# Designing a Minibinder Against a Bacterial Cupin

The target is a bacterial cupin: MTRTIPHLSVIDIEQETAGVSNYKNIPLSLFNDHVVRVGVMTEPFYWHYHPNSDETFMGIEGTLLIDLEDRTVELKPGQLFTIPAMVKHCTRPLDERSVNLTFELAEMETVRCEAS

The starting binder is: QDPFVLSDEDIARLKTVDDPELAAFILELAQALREGKLTPEEQKKEAAQLAQLKEIFAKEEGLTVEQAFPSQ

In silico complex, binder last:
Amino acid sequence: MTRTIPHLSVIDIEQETAGVSNYKNIPLSLFNDHVVRVGVMTEPFYWHYHPNSDETFMGIEGTLLIDLEDRTVELKPGQLFTIPAMVKHCTRPLDERSVNLTFELAEMETVRCEAS
Amino acid sequence: QDPFVLSDEDIARLKTVDDPELAAFILELAQALREGKLTPEEQKKEAAQLAQLKEIFAKEEGLTVEQAFPSQ
């Protein structure tokens, strides 16, 4: 990570994502060896998995679709969904745009894959 | 030169970004295209994906694609 992440500062997710009309995925806060990130989705993202980290998604704005090998999850504002390590997934907005948080290891690895 | 080649400077930049997940995809796609093991159909699809990811990455960084991936 190269972004300076402030300590003892209130982070306003709406302010961080206001006027963002394109893909964004940046760290907001660090805690222990984990990171809170905010994502703005405007297009489907590629299939991948994380060999060394679980990843919890939290819906903030709009609906995020999380495609798994066997089903699709709709994640709405205020909802949480945890994807364990090694589980293939991809994300896309239901409509034109969605906003979510993720909670994961700061050193989370990513491996691109194909849907099975 | 091959449009799918990443310079050493491009690779170094990709290792220090705020979005390492996107960077990993760019690196992996560029390597797959260079290795030449893809079918012609797969190569067209992967090349289009790499071009799209470079645009997304540049936009996230506040740069043009040429600024984010300067020619060697």
């Amino acid at each position: 990570m190269t972004r300076t992440i402030p300590h003892l500062s209130v982070i306003d997710i709406e302010q961080e994502t206001a006027g963002v009309s394109n893909y964004k995925n940046i760290p907001l806060s660090l805690f222990n060896d984990h990171v809170v990130r905010v994502g703005v989705m405007t297009e489907p993202f590629y299939w991948h998995y994380h060999p060394n980290s679980d990843e919890t998604f939290m819906g903030i704005e709009g609906t995020l679709l999380i495609d798994l090998e066997d089903r699709t999850v709709e994640l709405k504002p205020g909802q949480l969904f945890t994807i364990p390590a090694m589980v293939k997934h991809c994300t896309r907005p239901l409509d034109e745009r969605s906003v979510n948080l993720t909670f994961e290891l700061a050193e989370m690895e990513t491996v691109r894959c194909e849907a099975s | 030169q091959d449009p799918f080649v990443l310079s050493d400077e491009d690779i170094a930049r990709l290792k220090t970004v705020d979005d390492p997940e996107l960077a990993a995809f760019i690196l992996e796609l560029a390597q797959a295209l260079r290795e030449g093991k893809l079918t012609p159909e797969e190569q067209k699809k992967e090349a289009a994906q790499l071009a799209q990811l470079k645009e997304i990455f540049a936009k996230e960084e506040g740069l043009t694609v040429e600024q984010a991936f300067p020619s060697q």

Every structure and outcome here is a computational prediction, and none comes from an experiment.

## 1. D18K

Binder Asp18 sits in a loop, its contacts unknown because the starting design cannot be placed reliably on the target. Could D18K boost binding?

No, it is predicted to reduce binding. The mutant's placement is also uncertain, so no contact explains the cost of reversing this charge.

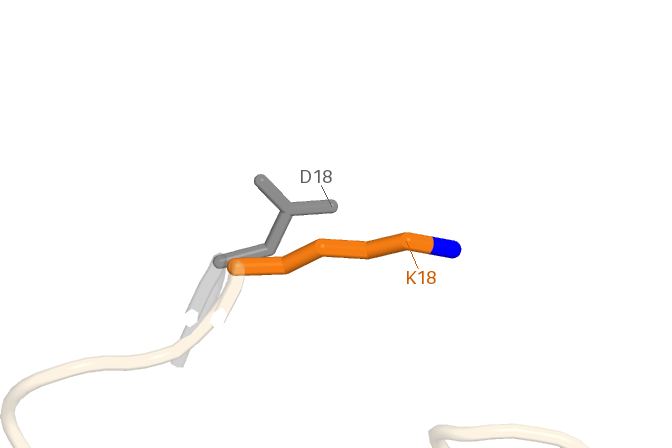
D18K, with the old binder laid onto the new pose, the old side chain gray and the new orange; target residues, elsewhere blue, are too distant to draw. Each close-up shows one of several predicted models, with close polar atoms joined by dashes; the text goes by what most predictions agree on, which may be fewer bonds.

## 2. D19F and E60F

Assume D19F and E60F replace acids with aromatic rings in the binder's loop and helix 3, where partners are likewise unknown. Is binding predicted to drop?

Yes, it is. No trustworthy pose emerges to show why, and we keep the starting design.

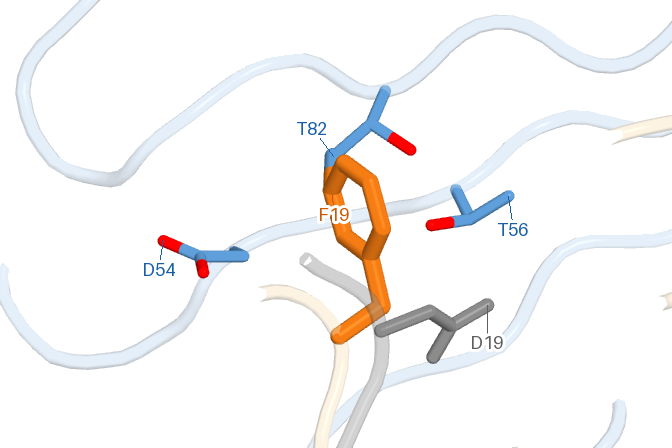
D19F, with the old binder laid onto the new pose, beside target Asp54, Thr56 and Thr82.

## 3. A24E and L29I

Ala24 and Leu29, in binder helix 2, have no established contacts. Does A24E with L29I weaken or strengthen the association?

Neither, the prediction says. Binder Glu24 lies against target Glu109 and hydrogen-bonds to Thr110, while binder Ile29 meets target Arg112. Plausible contacts need not bring a net gain, and neither substitution is kept.

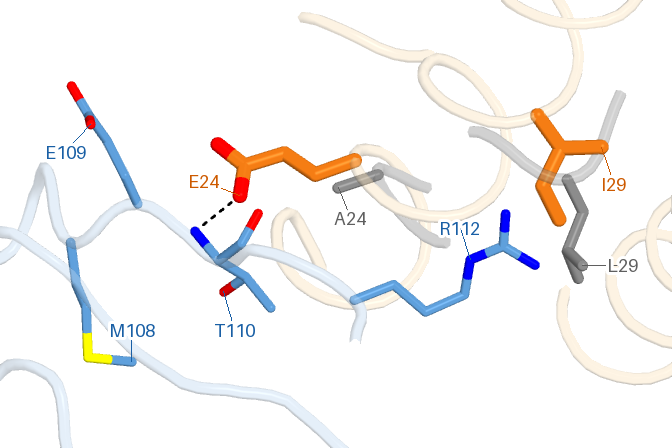
A24E and L29I with target Met108, Glu109, Thr110 and Arg112.

## 4. E28Q

Binder Glu28, also in helix 2, has no defined partner. Glutamine keeps its length but removes its charge. Should E28Q be avoided?

No, it greatly boosts predicted binding. Gln28 hydrogen-bonds to the backbone of target Thr110 and Arg112 and rests against that arginine. An amide can donate hydrogen bonds as well as accept them, which probably suits exposed backbone better than a carboxylate does. This becomes the best design so far.

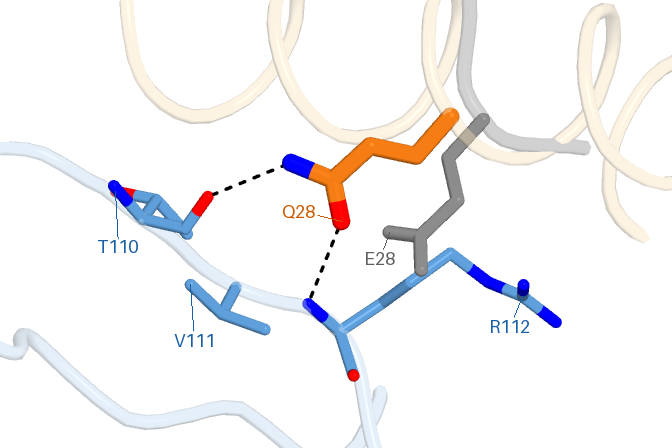
E28Q with target Thr110, Val111 and Arg112.

## 5. D10E and I56M

Binder Asp10, in helix 1, makes no lasting target contact, while Ile56, in helix 3, touches target Tyr23. Could D10E with I56M improve binding?

Yes, it is predicted to, and both substitutions are carried forward. Glu10 still lacks a steady partner, but Met56 reaches target Glu43 and Phe45 as well as Tyr23. Flexible methionine spreading across this aromatic patch is a plausible explanation, although neither change is tested alone.

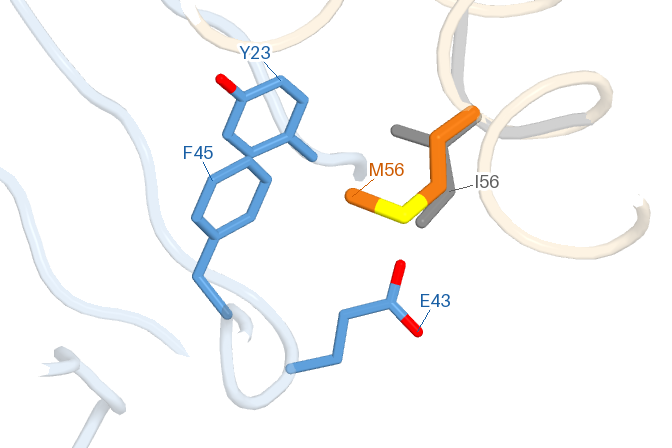
I56M with target Tyr23, Glu43 and Phe45.

## 6. F25K and Q49M

Phe25, in binder helix 2, nestles among target Phe45, Tyr46, His48, Thr110 and Arg112. Binder Gln49, in helix 3, also touches Tyr46. Assume F25K and Q49M are introduced. Is binding predicted to drop?

Yes, sharply, and the binder loses its defined pose. Putting a positive lysine among aromatic rings and beside an arginine may be costly, though Q49M could contribute.

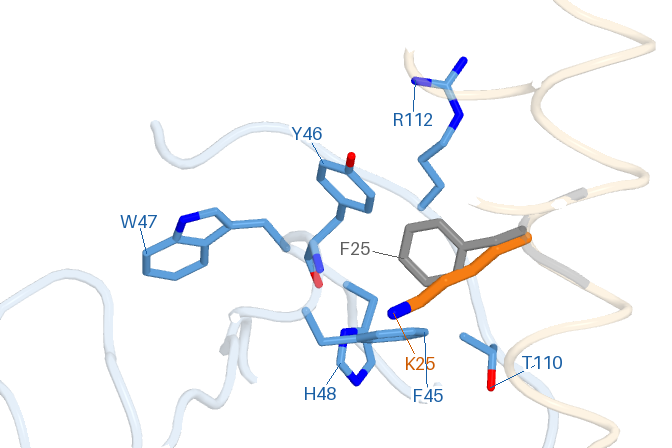
F25K laid onto the earlier design's pose, with target residues including Phe45, Tyr46, His48 and Arg112.

## 7. L22V

Leu22, in binder helix 2, rests against target Tyr23 and Phe45. Does L22V weaken or strengthen the association?

It greatly weakens the predicted association. Val22 touches the same rings, but being shorter and branched next to the backbone, it probably fits them less well. Binder Met56 also loses target Glu43, and binder Glu21 stops packing against target His48 and sits near the like-charged Glu104.

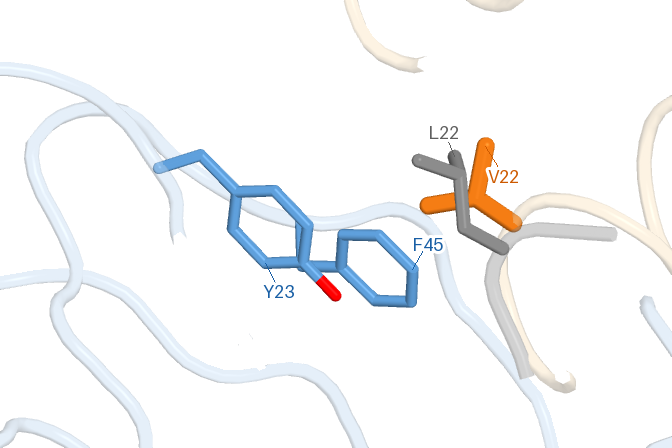
L22V with target Tyr23 and Phe45.

## 8. F25L

Return to binder Phe25, whose ring touches target Phe45, Tyr46, His48, Thr110 and Arg112. Should F25L be avoided?

Not necessarily; it is predicted to be about neutral. Leu25 retains target Phe45 and Arg112, while binder Glu21 trades packing against target His48 for His50 and Met108, near Glu104. A hydrophobic side chain apparently can serve here without being aromatic. The best design so far keeps Phe25.

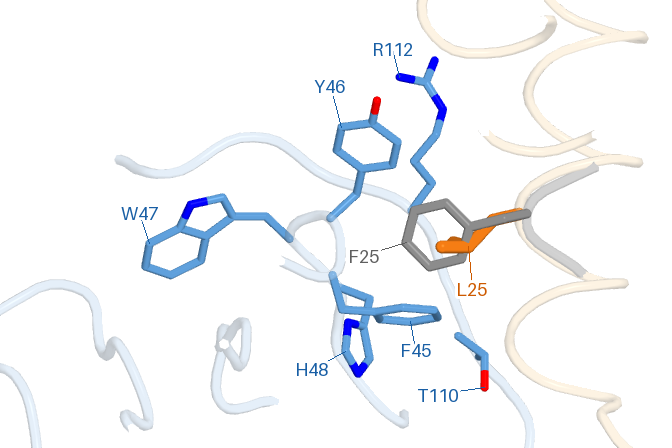
F25L with target residues including Phe45, Tyr46, His48 and Arg112.

## 9. E46M and Q52E

In binder helix 3, Glu46 forms a salt bridge with target Arg112, close to target Glu114, and Gln52 packs against and hydrogen-bonds to target Tyr46. Could E46M with Q52E boost binding?

No, predicted binding falls. Met46 only grazes Arg112, and Glu52 keeps the hydrogen bond but brings negative charge near target Glu43, which binder Met56 no longer touches. Both lost attraction and added repulsion may matter.

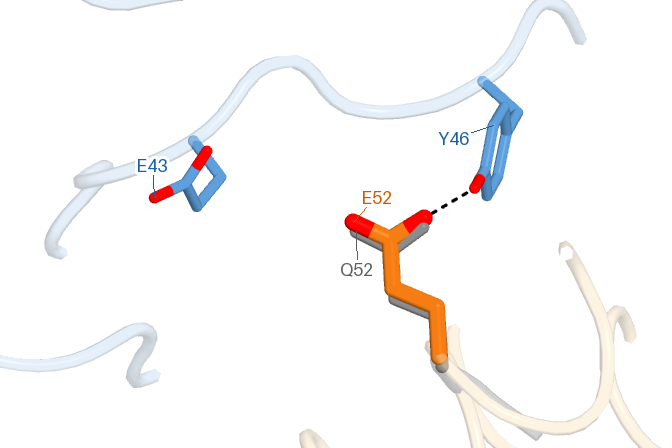
Q52E with target Glu43 and Tyr46.

## 10. D19Q, L22I and Q52E

Binder Asp19 hydrogen-bonds to target Tyr23 and touches Asn25. Binder Leu22 meets target Tyr23 and Phe45, and binder Gln52 engages target Tyr46. Assume D19Q, L22I and Q52E arrive together. Is binding predicted to drop?

Yes, steeply. Gln19 merely brushes target Asn25 and Arg37, Ile22 keeps leucine's partners, and Glu52 again approaches target Glu43. Binder Glu21 loses its hydrogen bond to target His48. Lost hydrogen bonds and charge repulsion may outweigh new contacts from binder Pro20 and Glu61, but no substitution can be singled out.

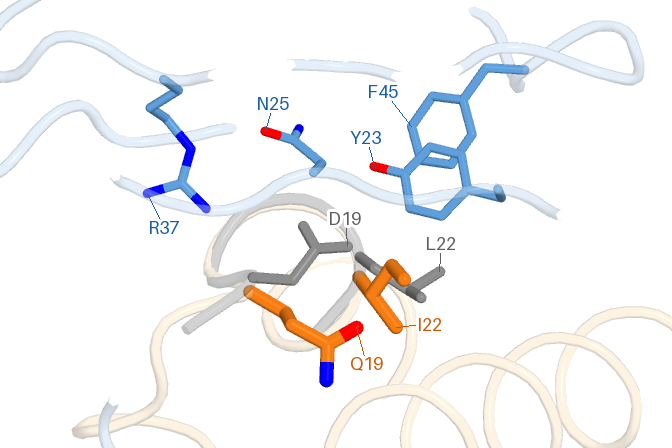
D19Q and L22I with target Tyr23, Asn25, Arg37 and Phe45.

## 11. F25W, E46M and Q49I

Binder Phe25 occupies the patch around target Phe45, binder Glu46 pairs with target Arg112, and binder Gln49 touches target Tyr46. Does combining F25W, E46M and Q49I weaken or strengthen the association?

It weakens the computed association severely, leaving no dependable pose. Tryptophan may be too bulky, and methionine cannot form the salt bridge, but these remain guesses.

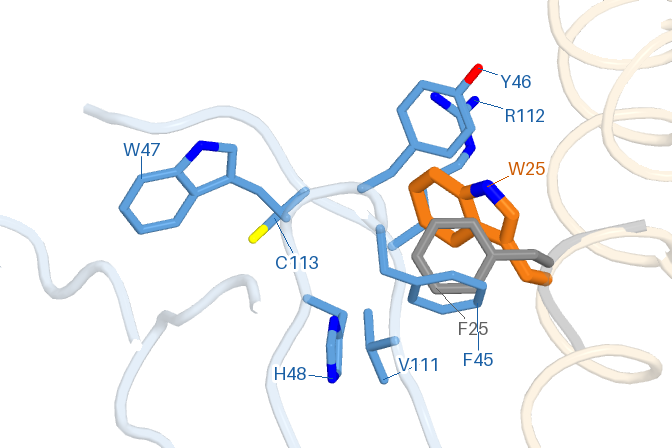
F25W laid onto the earlier design's pose, with target residues including Phe45, Tyr46, His48 and Arg112.

## 12. F25S and K59E

While binder Phe25 covers that same patch, Lys59 in binder helix 3 leans on target Asn22. Should F25S with K59E be avoided?

Yes, predicted binding drops a long way. Glu59 still meets Asn22, but Ser25 scarcely reaches target Tyr46 and Arg112. Binder Lys45 loses a salt bridge to target Glu114, and binder Gln52 its hydrogen bond to Tyr46. Small, polar serine probably leaves the patch unfilled, though K59E may share the blame.

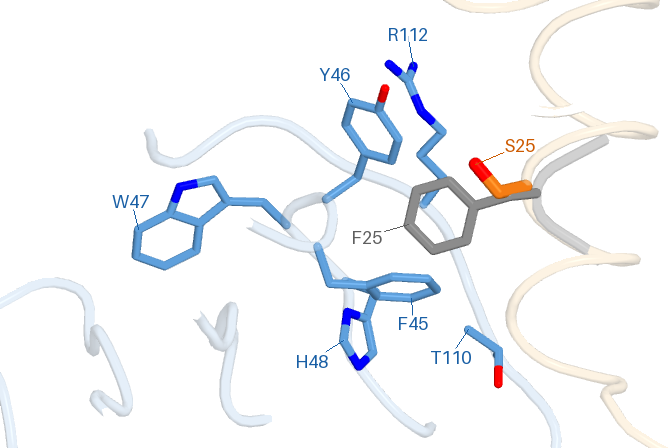
F25S with target residues including Phe45, Tyr46, His48 and Arg112.

## 13. D19L

Asp19, in the binder's loop, lies against target Tyr23 and Asn25 and hydrogen-bonds to the tyrosine. Could D19L, similar in shape but nonpolar, boost binding?

No, a large loss is predicted, and the binder's placement becomes uncertain. Leucine's side chain cannot hydrogen-bond, and glutamine also missed Tyr23 earlier, suggesting that aspartate's short reach and carboxylate suit this site.

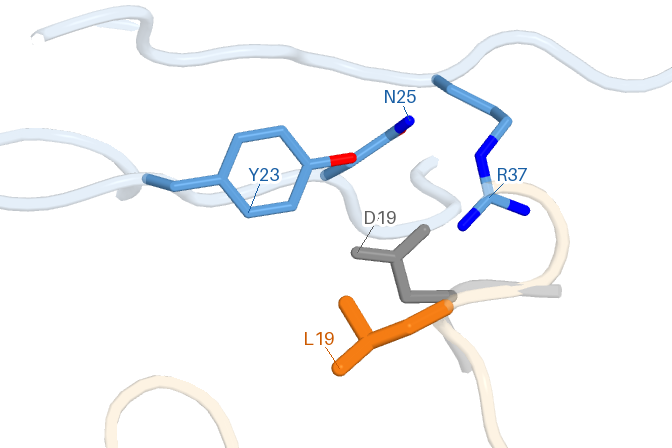
D19L with target Tyr23, Asn25 and Arg37.

## 14. E42Q

Glu42, in binder helix 3, has no persistent contact with the target. Assume E42Q is introduced. Is binding predicted to drop?

No, it is predicted to stay about level. Gln42 finds no regular partner either, so this charge probably matters little to the interface. The substitution is not kept.

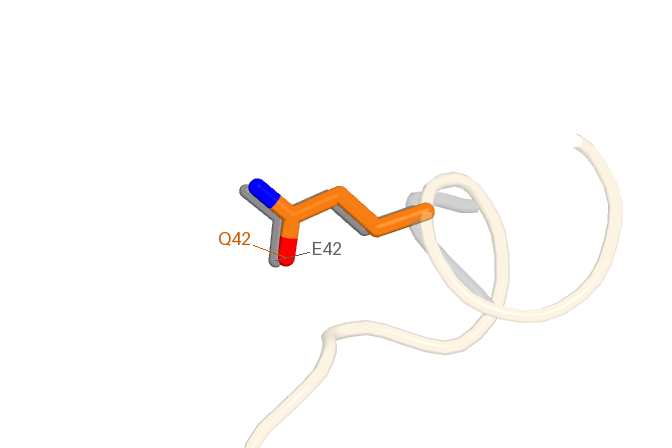
E42Q, with no target residue near enough to draw.

## 15. D18S and Q28R

Binder Asp18 touches target Thr2, Arg3 and Pro27, hydrogen-bonding to the Arg3 backbone and, through its own backbone, to target Arg37. Binder Gln28 bonds to the backbone of target Thr110 and Arg112. Does D18S with Q28R weaken or strengthen the association?

It greatly weakens the modelled association, and no reliable pose remains. Serine may be too short to replace aspartate, and arginine may be repelled by target Arg112, but we cannot separate their effects.

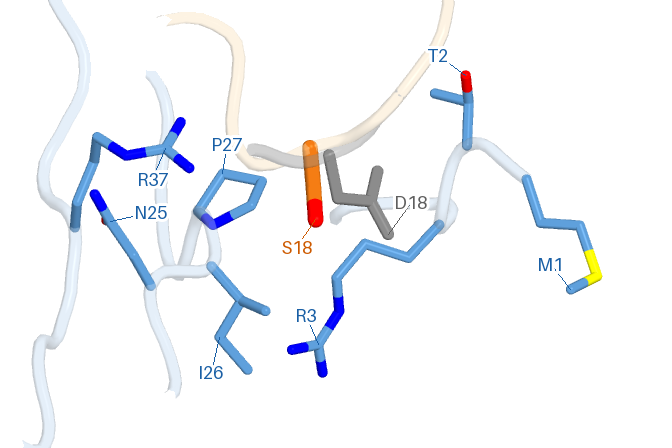
D18S laid onto the earlier design's pose, with target residues including Thr2, Arg3, Pro27 and Arg37.

## 16. L29V, Q49E and Q52H

Binder Leu29 touches target Arg112. Binder Gln49 and Gln52 rest on target Tyr46, with Gln52 also hydrogen-bonding to it. Should the combination of L29V, Q49E and Q52H be avoided?

No, it improves predicted binding, and all three are kept. Val29 still touches Arg112, and Glu49 adds a salt bridge to it. His52 hydrogen-bonds to target Glu43 and, like Glu49, stays against Tyr46. Binder Glu46 also no longer sits near target Glu114. Better charge matching is a likely reason, though the credit belongs to the set.

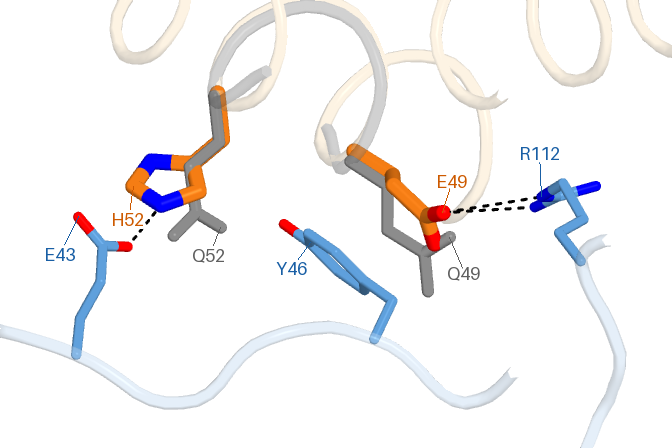
Q52H and Q49E with target Glu43, Tyr46 and Arg112.

## What this target wants

The best design overall carries D10E, E28Q, L29V, Q49E, Q52H and I56M, and is predicted to bind far better than the start, with a confidently modelled interface.

Its sequence is: QDPFVLSDEEIARLKTVDDPELAAFILQVAQALREGKLTPEEQKKEAAELAHLKEMFAKEEGLTVEQAFPSQ

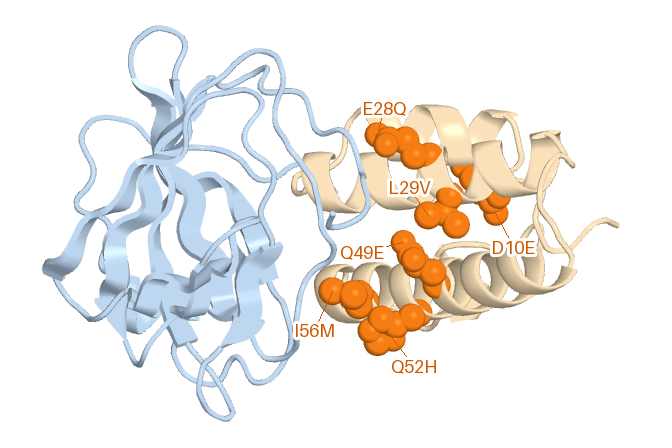
The final complex, with the target pale blue, the binder pale orange and side chains that differ from the start as orange spheres.

The predictions favor a hydrophobic center over target Tyr23, Phe45 and Tyr46, supplied by binder Leu22, Leu53, Met56 and phenylalanine or leucine at 25.

Around it, they favor matched polar groups. Binder Gln28, the clearest individual gain, offers an amide to the target's backbone. Binder Asp18 and Asp19 hold the loop against target Arg3, Arg37 and Tyr23, while binder Glu21 and Glu60 hydrogen-bond to target His48 and the Asn25 backbone. Glutamates at binder positions 46 and 49 complement target Arg112, and histidine at 52 suits target Glu43, although these preferences, like that for Met56, rest on combined substitutions.

In the binder, the predictions argue directly against lysine at 18, leucine at 19 and valine at 22. More tentatively, they discourage lysine, serine or tryptophan at 25, arginine at 28, losing the acid at 46, and placing an acid at 52.